# Side-chain changes in a minibinder against molybdopterin synthase

The surface covered by this binder lies on the catalytic subunit of molybdopterin synthase from Pseudomonadota. It spans helices, neighboring loops and strands, and it mixes aromatic and aliphatic side chains with polar groups and exposed backbone.

Target sequence: MIRIQEQDFDIAAELQKLRGSQSSIGAIANFVGIMRDSNNGKDVSVMTLEHYPKMAEQILEGLEQQALQRWNLIDTVIIHRVGKLTPGDNIVLIAVASKHRHDAFAACEFLIDQLKTAGPFWKQERADGDTRWVEERDSDKLASKRWQRETEETSD

The binder was a 66-residue miniprotein that laid two helices across this surface.

Starting sequence: SNLTPEEREALEREYRKLDKFLRQATALLRALKTARNAEKNAGRIKIMYEMIEEITGEMREVAAKL

This is the structural model for those sequences.
Amino acid sequence: MIRIQEQDFDIAAELQKLRGSQSSIGAIANFVGIMRDSNNGKDVSVMTLEHYPKMAEQILEGLEQQALQRWNLIDTVIIHRVGKLTPGDNIVLIAVASKHRHDAFAACEFLIDQLKTAGPFWKQERADGDTRWVEERDSDKLASKRWQRETEETSD
Amino acid sequence: SNLTPEEREALEREYRKLDKFLRQATALLRALKTARNAEKNAGRIKIMYEMIEEITGEMREVAAKL
């Protein structure tokens, strides 16, 4: 399930929904991305996330489908915020349910890495008293490429 | 054009943002077309072509203002 929203989300409630009453779930792995007060050693006071509607949903659905095809998953949830965020705000919830922990951890890590580089968001950050904006970093692209090579090797 | 430096910077930033979205849409389209179950993606492929056309159109409008 994919949701893109400005409003915060309730982590505990979303994990309870994902678990539901399915007795076949043996593991849930999750990640909560939280806005920090600094980036690359510089103070950050505001982050603005922009997206292209419909495309963002298609891209996130595509990532979800790739995870479902690659691992034995029961269900997934991705909730991503957009708009203005401040330090301490939730940014994203990724949660994965499966029978066994290996699939849950692997798929969750895959989704985190792919979202950081292929994520359909334009990030702008403002430092206190400074109007400069910062774009995506190359380190996130390297993490995403790890999964691309593994996918190509298994596809052959 | 009679753009202030601030107006030019805003348009250039908008163009870079749209260019990022275009690259992401193109990458998704490529992945959908080359997947092992590509025939299941026909509806999504059509949606991605339409979005790419929309994004490209918006980029041309921004470029025309520069």
């Amino acid at each position: 399930m994919i949701r893109i929203q400005e409003q915060d989300f309730d982590i505990a409630a979303e994990l309870q929904k994902l678990r539901g009453s399915q007795s076949s779930i043996g593991a849930i792995a999750n990640f909560v991305g939280i806005m920090r007060d600094s980036n690359n050693g510089k103070d950050v006071s505001v982050m603005t996330l922009e997206h292209y509607p419909k495309m963002a949903e298609q891209i996130l659905e595509g990532l979800e489908q790739q995870a479902l095809q690659r691992w034995n998953l029961i269900d997934t949830v991705i909730i991503h915020r957009v708009g203005k965020l401040t330090p301490g705000d939730n940014i994203v919830l990724i949660a994965v349910a499966s029978k066994h922990r290996h699939d849950a951890f692997a798929a969750c890590e895959f989704l985190i890495d792919q979202l950081k580089t292929a994520g359909p968001f334009w990030k702008q950050e403002r430092a206190d008293g400074d109007t400069r904006w910062v774009e995506e970093r190359d380190s996130d692209k390297l993490a995403s490429k790890r999964w691309q090579r593994e996918t190509e090797e298994t596809s052959d | 054009s009679n753009l202030t430096p601030e107006e030019r910077e805003a348009l250039e930033r908008e163009y870079r943002k749209l260019d990022k979205f275009l690259r992401q849409a193109t990458a998704l389209l490529r992945a959908l077309k080359t997947a092992r179950n590509a025939e299941k993606n026909a509806g999504r492929i059509k949606i991605m072509y339409e979005m790419i056309e929309e994004i490209t159109g918006e980029m041309r409008e921004v470029a025309a203002k520069l």

Nothing here was measured in a lab, so all structures and binding outcomes are computational predictions. Each design made one change to the current lead, meaning the best binder up to that point, and was compared with it.

## 1. Gln24 to Lys

Gln24, on the binder's first helix, hydrogen-bonded to the backbone of target Ala118 and Gly119. When the change to Lys was modeled, the stability of the complex was essentially unaffected.

The lysine bonded to the backbone of target Thr117 and rested against Ala118, apparently trading one polar arrangement for a comparable one. The starting design remained the lead.

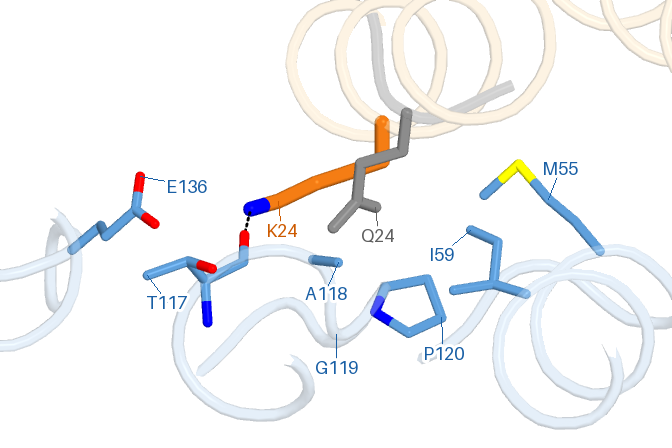
Gln24 to Lys, with the old side chain in gray, the new one in orange, and target residues including Thr117, Ala118 and Gly119 in blue. Only one of the repeated predictions is pictured each time, with dashes for its possible hydrogen bonds; only those that persist from model to model count as bonds in the text.

## 2. Arg36 to Pro

Arg36, in the binder's loop, only grazed target Thr154. Following the change to Pro, the complex showed about the same predicted binding.

Proline made no lasting contact with the target, and the arginine probably had little to lose. The change was not kept.

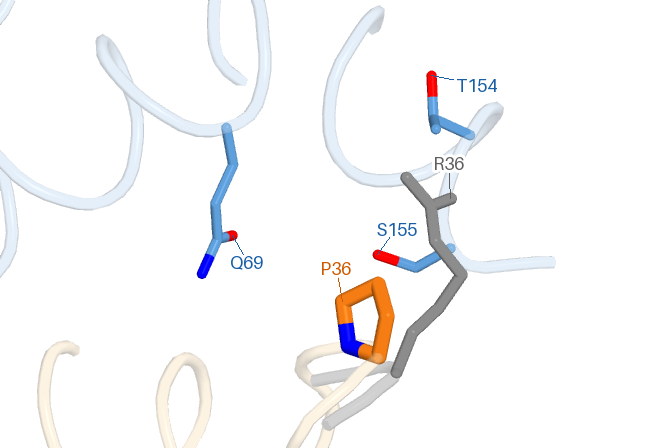
Arg36 to Pro, with target Gln69, Thr154 and Ser155.

## 3. Lys20 to Phe

Lys20, on the binder's first helix, lay against target Trp122 and hydrogen-bonded to the backbone of Phe121. The Phe variant was predicted to perform better than the current lead.

The ring settled against target Pro120, Phe121 and Trp122, whose own rings offer a plausible partner for a flat, nonpolar side chain. That seems to have outweighed the losses: binder Gln24 gave up its backbone hydrogen bonds, and binder Phe21 left target Phe121. Phe20 was carried forward.

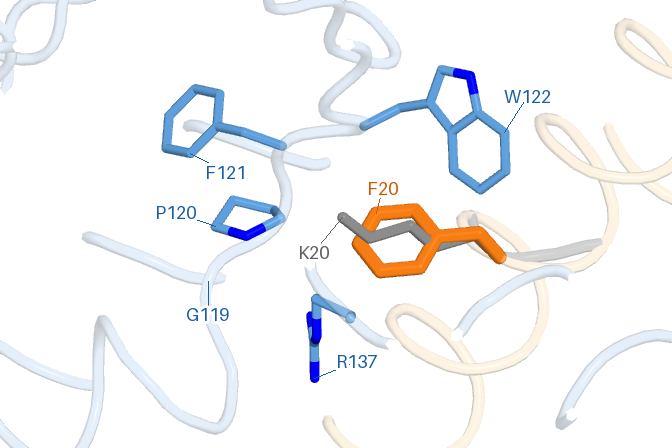
Lys20 to Phe beside target Pro120, Phe121 and Trp122, with the old binder overlaid on the new pose.

## 4. Arg16 to His

Arg16, on the binder's first helix, formed a salt bridge with target Glu135. Changing it to His left predicted affinity about equal.

Histidine just brushed target Trp122, and binder Glu54 lost its hydrogen bond to target Tyr52. Neither that bond nor the salt bridge appeared essential, perhaps because water competes for such polar groups. Arg16 stayed.

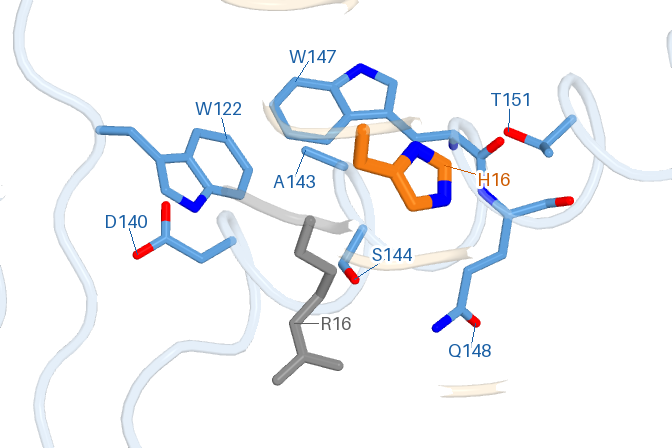
Arg16 to His, with target residues including Trp122, Asp140 and Trp147.

## 5. Asp19 to Leu

Asp19, also on the binder's first helix, had no consistent partner on the target. With Leu modeled in its place, the complex was about as stable as before.

Leucine found no partner either, which suggests that added hydrophobicity does little unless it reaches the target. The lead was unchanged.

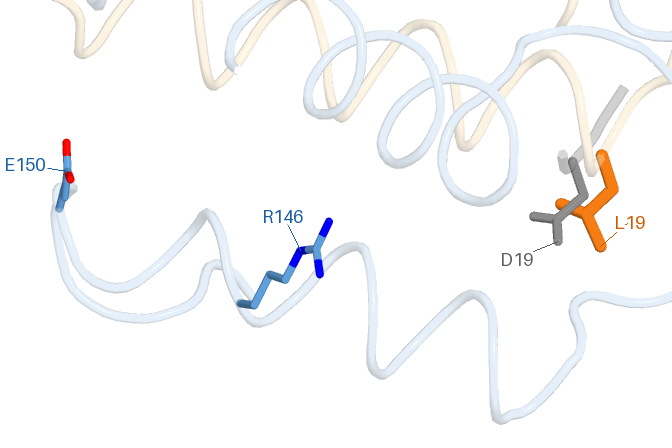
Asp19 to Leu, with target Arg146 and Glu150.

## 6. Phe21 to Arg

Phe21 reached from the binder's first helix to target Glu50, His51, Tyr52, Met55 and Trp122. After the change to Arg, predicted binding was severely impaired.

The variant could not be placed reliably on the target, so its contacts are unknown. A likely explanation is that a flexible, charged chain suited this largely nonpolar site much less than a ring did. Phe21 was retained.

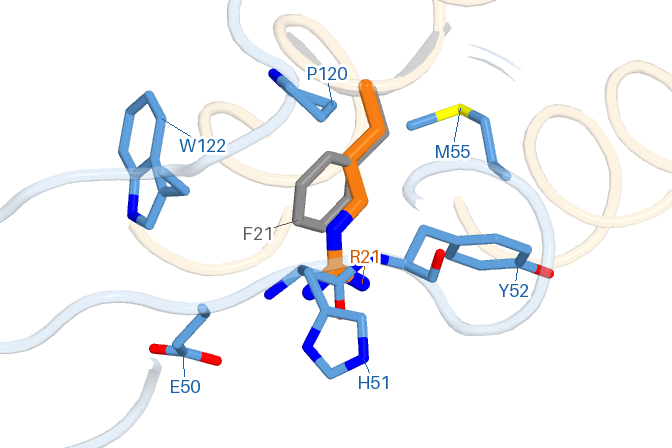
Phe21 to Arg, with the variant overlaid on the earlier pose near target His51, Tyr52, Met55 and Trp122.

## 7. Met51 to Phe

Met51, on the binder's second helix, touched target Lys54 and Met55. In the predictions, the Phe variant outperformed the current lead.

Phenylalanine kept those partners and added target Tyr52, while binder Met48 and Ile55 both came into contact with target Met55. An aromatic pairing and closer packing around that methionine probably explain the gain. This design became the lead.

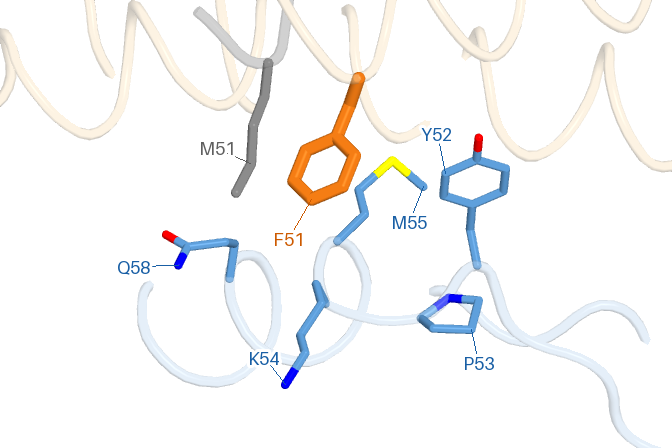
Met51 to Phe, with target Tyr52, Lys54, Met55 and Gln58.

## 8. Gln24 to Met

In the current lead, binder Gln24 leaned on target Pro120. Changing it to Met gave what was predicted to be an equally good binder.

Methionine leaned on the same proline, so its greater hydrophobicity apparently bought nothing new. Gln24 stayed.

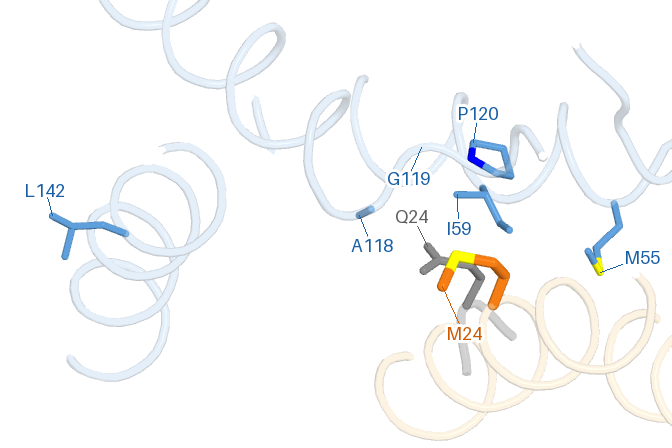
Gln24 to Met, with target residues including Ala118, Gly119 and Pro120.

## 9. Ile55 to Ser

Ile55, on the binder's second helix, sat against target Tyr52 and Met55. When Ser was modeled there, the complex was greatly destabilized.

Serine held no contact with the target. Binder Phe20, Phe21 and Phe51 also lost touch with target Pro120, Glu50 and Lys54, respectively. Binder Arg13 and Arg44 picked up contacts elsewhere, but the small polar residue probably left a costly gap in the nonpolar cluster. The change was dropped.

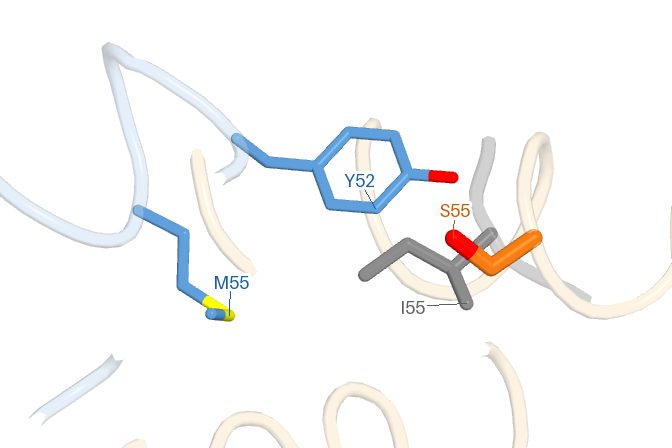
Ile55 to Ser, with target Tyr52 and Met55.

## 10. Ile55 to Leu

The same isoleucine, lying against target Tyr52 and Met55, was next changed to its isomer, Leu. The resulting complex showed impaired predicted binding.

Leucine kept target Tyr52 but missed Met55. Binder Phe51 lost target Lys54, and binder Arg44 and Glu54 lost hydrogen bonds to the target's Gln58 backbone and Tyr52. The penalty was milder than with serine, suggesting that both hydrophobicity and branching mattered. Ile55 remained.

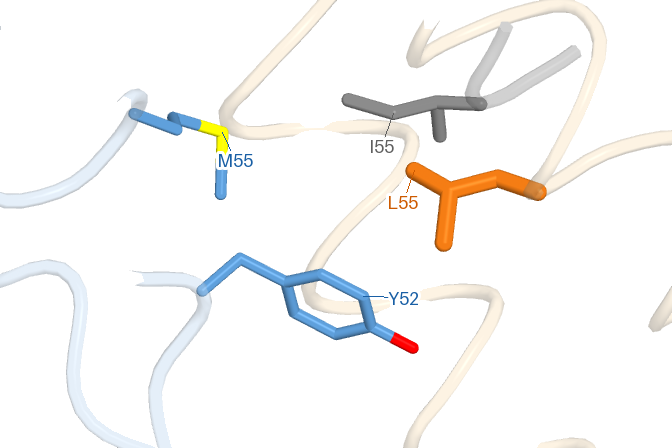
Ile55 to Leu, with target Tyr52 and Met55.

## 11. Met48 to Val

Met48, on the binder's second helix, contacted target Met55 and Gln58. The Val variant was predicted to perform far worse than the current lead.

The binder adopted a different pose, with valine against target Ile59. Valine is shorter and less comfortable in a helix, and it probably could not fill the space that methionine had. Met48 was kept.

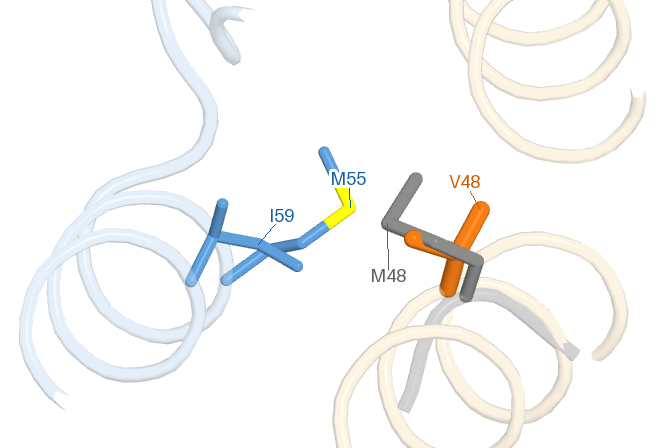
Met48 to Val near target Met55 and Ile59, with the old binder overlaid on the new pose.

## 12. Arg16 to Lys

Binder Arg16 now lay along target Trp122 as well as pairing with Glu135. Changing it to Lys left the binder about as strong in the predictions.

Lysine kept the charge but lost the salt bridge and only skimmed Trp122, while binder Arg13 gained contact with target Trp133. As with histidine, the position seemed tolerant. The lead stood.

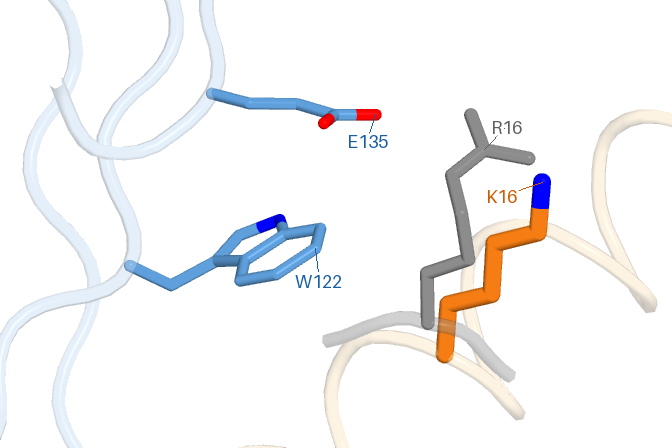
Arg16 to Lys, with target Trp122 and Glu135.

## 13. Phe51 to Tyr

Binder Phe51 nestled against target Tyr52, Lys54 and Met55. Modeling Tyr there destabilized the complex.

Tyrosine held on to target Lys54 and Met55 but lost Tyr52, the partner that methionine had also lacked. Its hydroxyl needs room and a hydrogen-bonding partner, which may have pushed the ring out of position. Phe51 stayed.

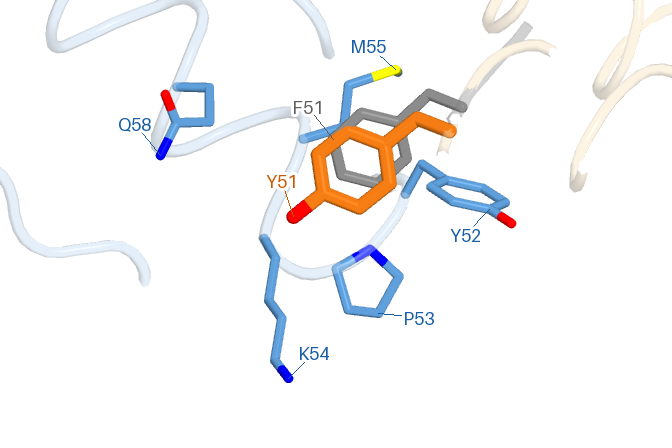
Phe51 to Tyr, with target Tyr52, Pro53, Lys54 and Met55.

## 14. Ala31 to Leu

Ala31, late in the binder's first helix, made no sustained contact with the target. Following the change to Leu, the complex showed improved predicted binding.

Leucine reached target Gln66 and Gln114, and the pose shifted. Binder Gln24 now touched target Ala118 and hydrogen-bonded to the backbone of Thr117 and Gly119. The gain may have come both from filling empty space and from reseating the helix. Leu31 joined the lead.

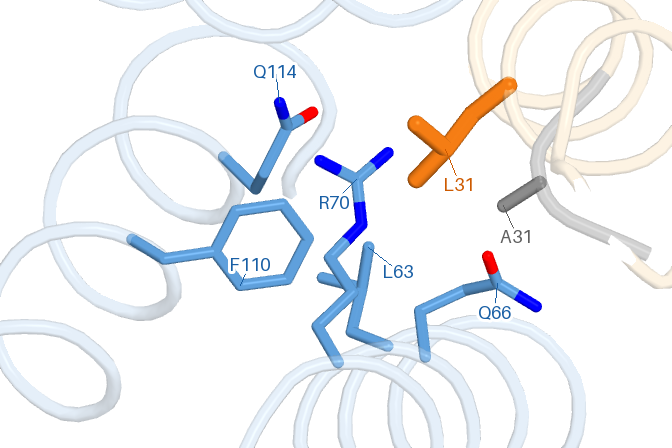
Ala31 to Leu, with target Leu63, Gln66, Phe110 and Gln114.

## 15. Ile47 to Thr

Ile47, on the binder's second helix, rested on target Gln58. The Thr variant was predicted to perform on par with the current lead.

Threonine made the same contact, so a smaller, more polar branched residue seemed sufficient beside this glutamine. The change was not adopted.

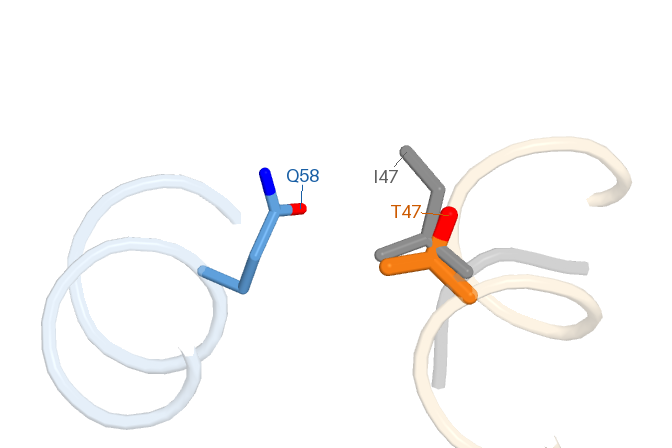
Ile47 to Thr, with target Gln58.

## 16. Phe20 to Leu

Binder Phe20 covered target Pro120, Phe121 and Trp122. Changing it to Leu left a weaker predicted binder.

Leucine reached only Trp122. Binder Gln24 bonded to the backbone of target Phe121 but lost Thr117 and Ala118, and binder Ala25 lost target Met55. Since lysine and leucine both fell short, the broad ring was probably what this patch rewarded. Phe20 was retained.

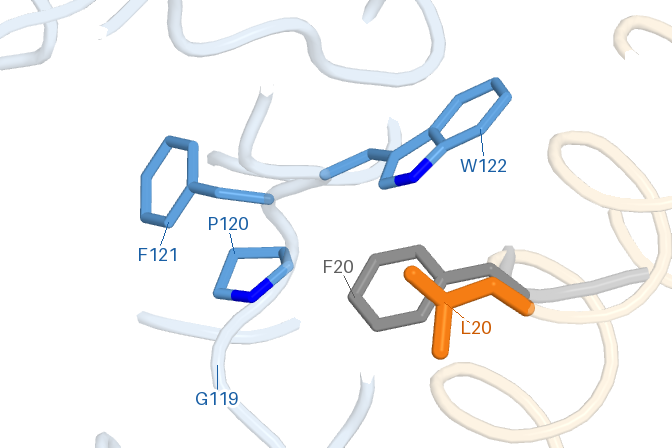
Phe20 to Leu, with target Pro120, Phe121 and Trp122.

## 17. Leu31 to Met

Binder Leu31 lay against target Gln66 and Gln114. When Met was modeled instead, the complex became less stable.

Methionine kept Gln66 but exchanged Gln114 for target Leu63, and binder Arg44 lost its bond to the backbone of target Gln58. Leucine may have offered more reach than alanine with less flexibility to give up than methionine. It stayed in the lead.

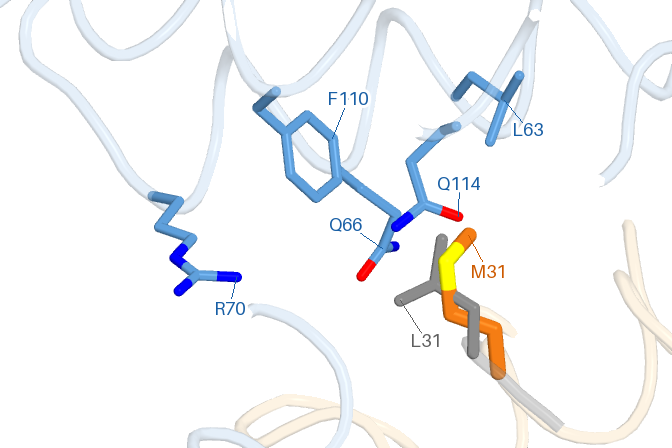
Leu31 to Met, with target Leu63, Gln66 and Gln114.

## 18. Lys40 to Glu

Lys40, early in the binder's second helix, made only glancing contact with target Gln69. After the change to Glu, predicted binding was essentially unchanged.

Glutamate hydrogen-bonded to Gln69, but at the rim of an interface such a bond may be worth little more than one to water. Lys40 was kept.

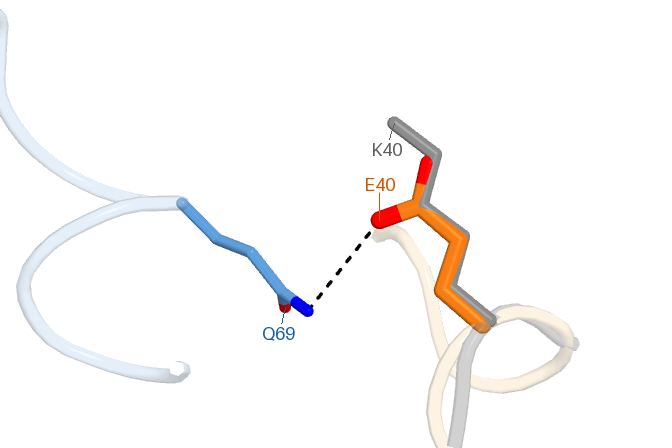
Lys40 to Glu, with target Gln69.

## 19. Glu58 to Asp

Glu58, on the binder's second helix, both hydrogen-bonded to target Tyr52 and lay against it. The Asp variant roughly matched the current lead in predicted binding.

The shorter acid kept the hydrogen bond without the packing, and binder Ala25 lost contact with target Met55. Those losses apparently cost little, and the lead did not change.

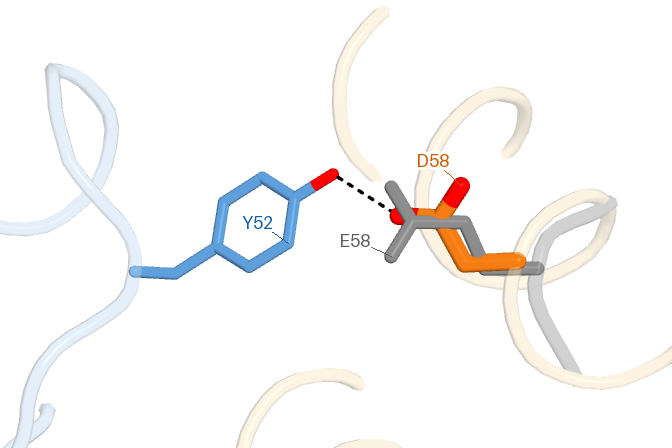
Glu58 to Asp, with target Tyr52.

## What this target wants from a binder

The best binder overall was design 14, which combined Lys20 to Phe, Met51 to Phe and Ala31 to Leu. It was predicted to bind far better than the starting design, and its interface was modeled with confidence.

Final sequence: SNLTPEEREALEREYRKLDFFLRQATALLRLLKTARNAEKNAGRIKIMYEFIEEITGEMREVAAKL

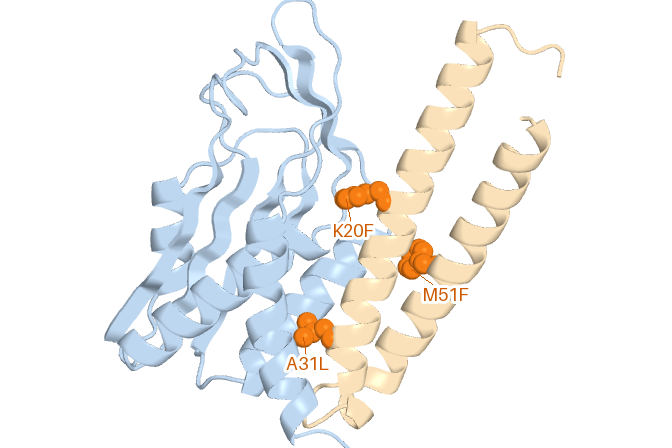
The final complex, with the target in pale blue, the binder in pale orange, and the side chains that differ from the start as orange spheres.

The predictions favor a closely fitted nonpolar cluster around target Tyr52 and Met55. On the binder, that means phenylalanines at 21 and 51, a long methionine at 48 and an isoleucine at 55. They also favor an aromatic ring at binder position 20, over target Pro120 to Trp122, and a leucine at 31 to reach target Gln66 and Gln114.

Polar contacts surrounded this core, including salt bridges from binder Arg13 and Lys17 to target Glu50 and from binder Arg44 to target Glu61, though those residues were never varied. Binder positions 16, 19, 24, 36, 40, 47 and 58 accepted the changes tried with no clear predicted gain or loss.

Above all, the predictions argue against putting a charged residue like Arg at 21, or shrinking 48 to Val or 55 to Ser. Even conservative swaps at 20, 31, 51 and 55 reduced predicted binding, so this surface appears to need side chains that match its shape as well as its hydrophobicity.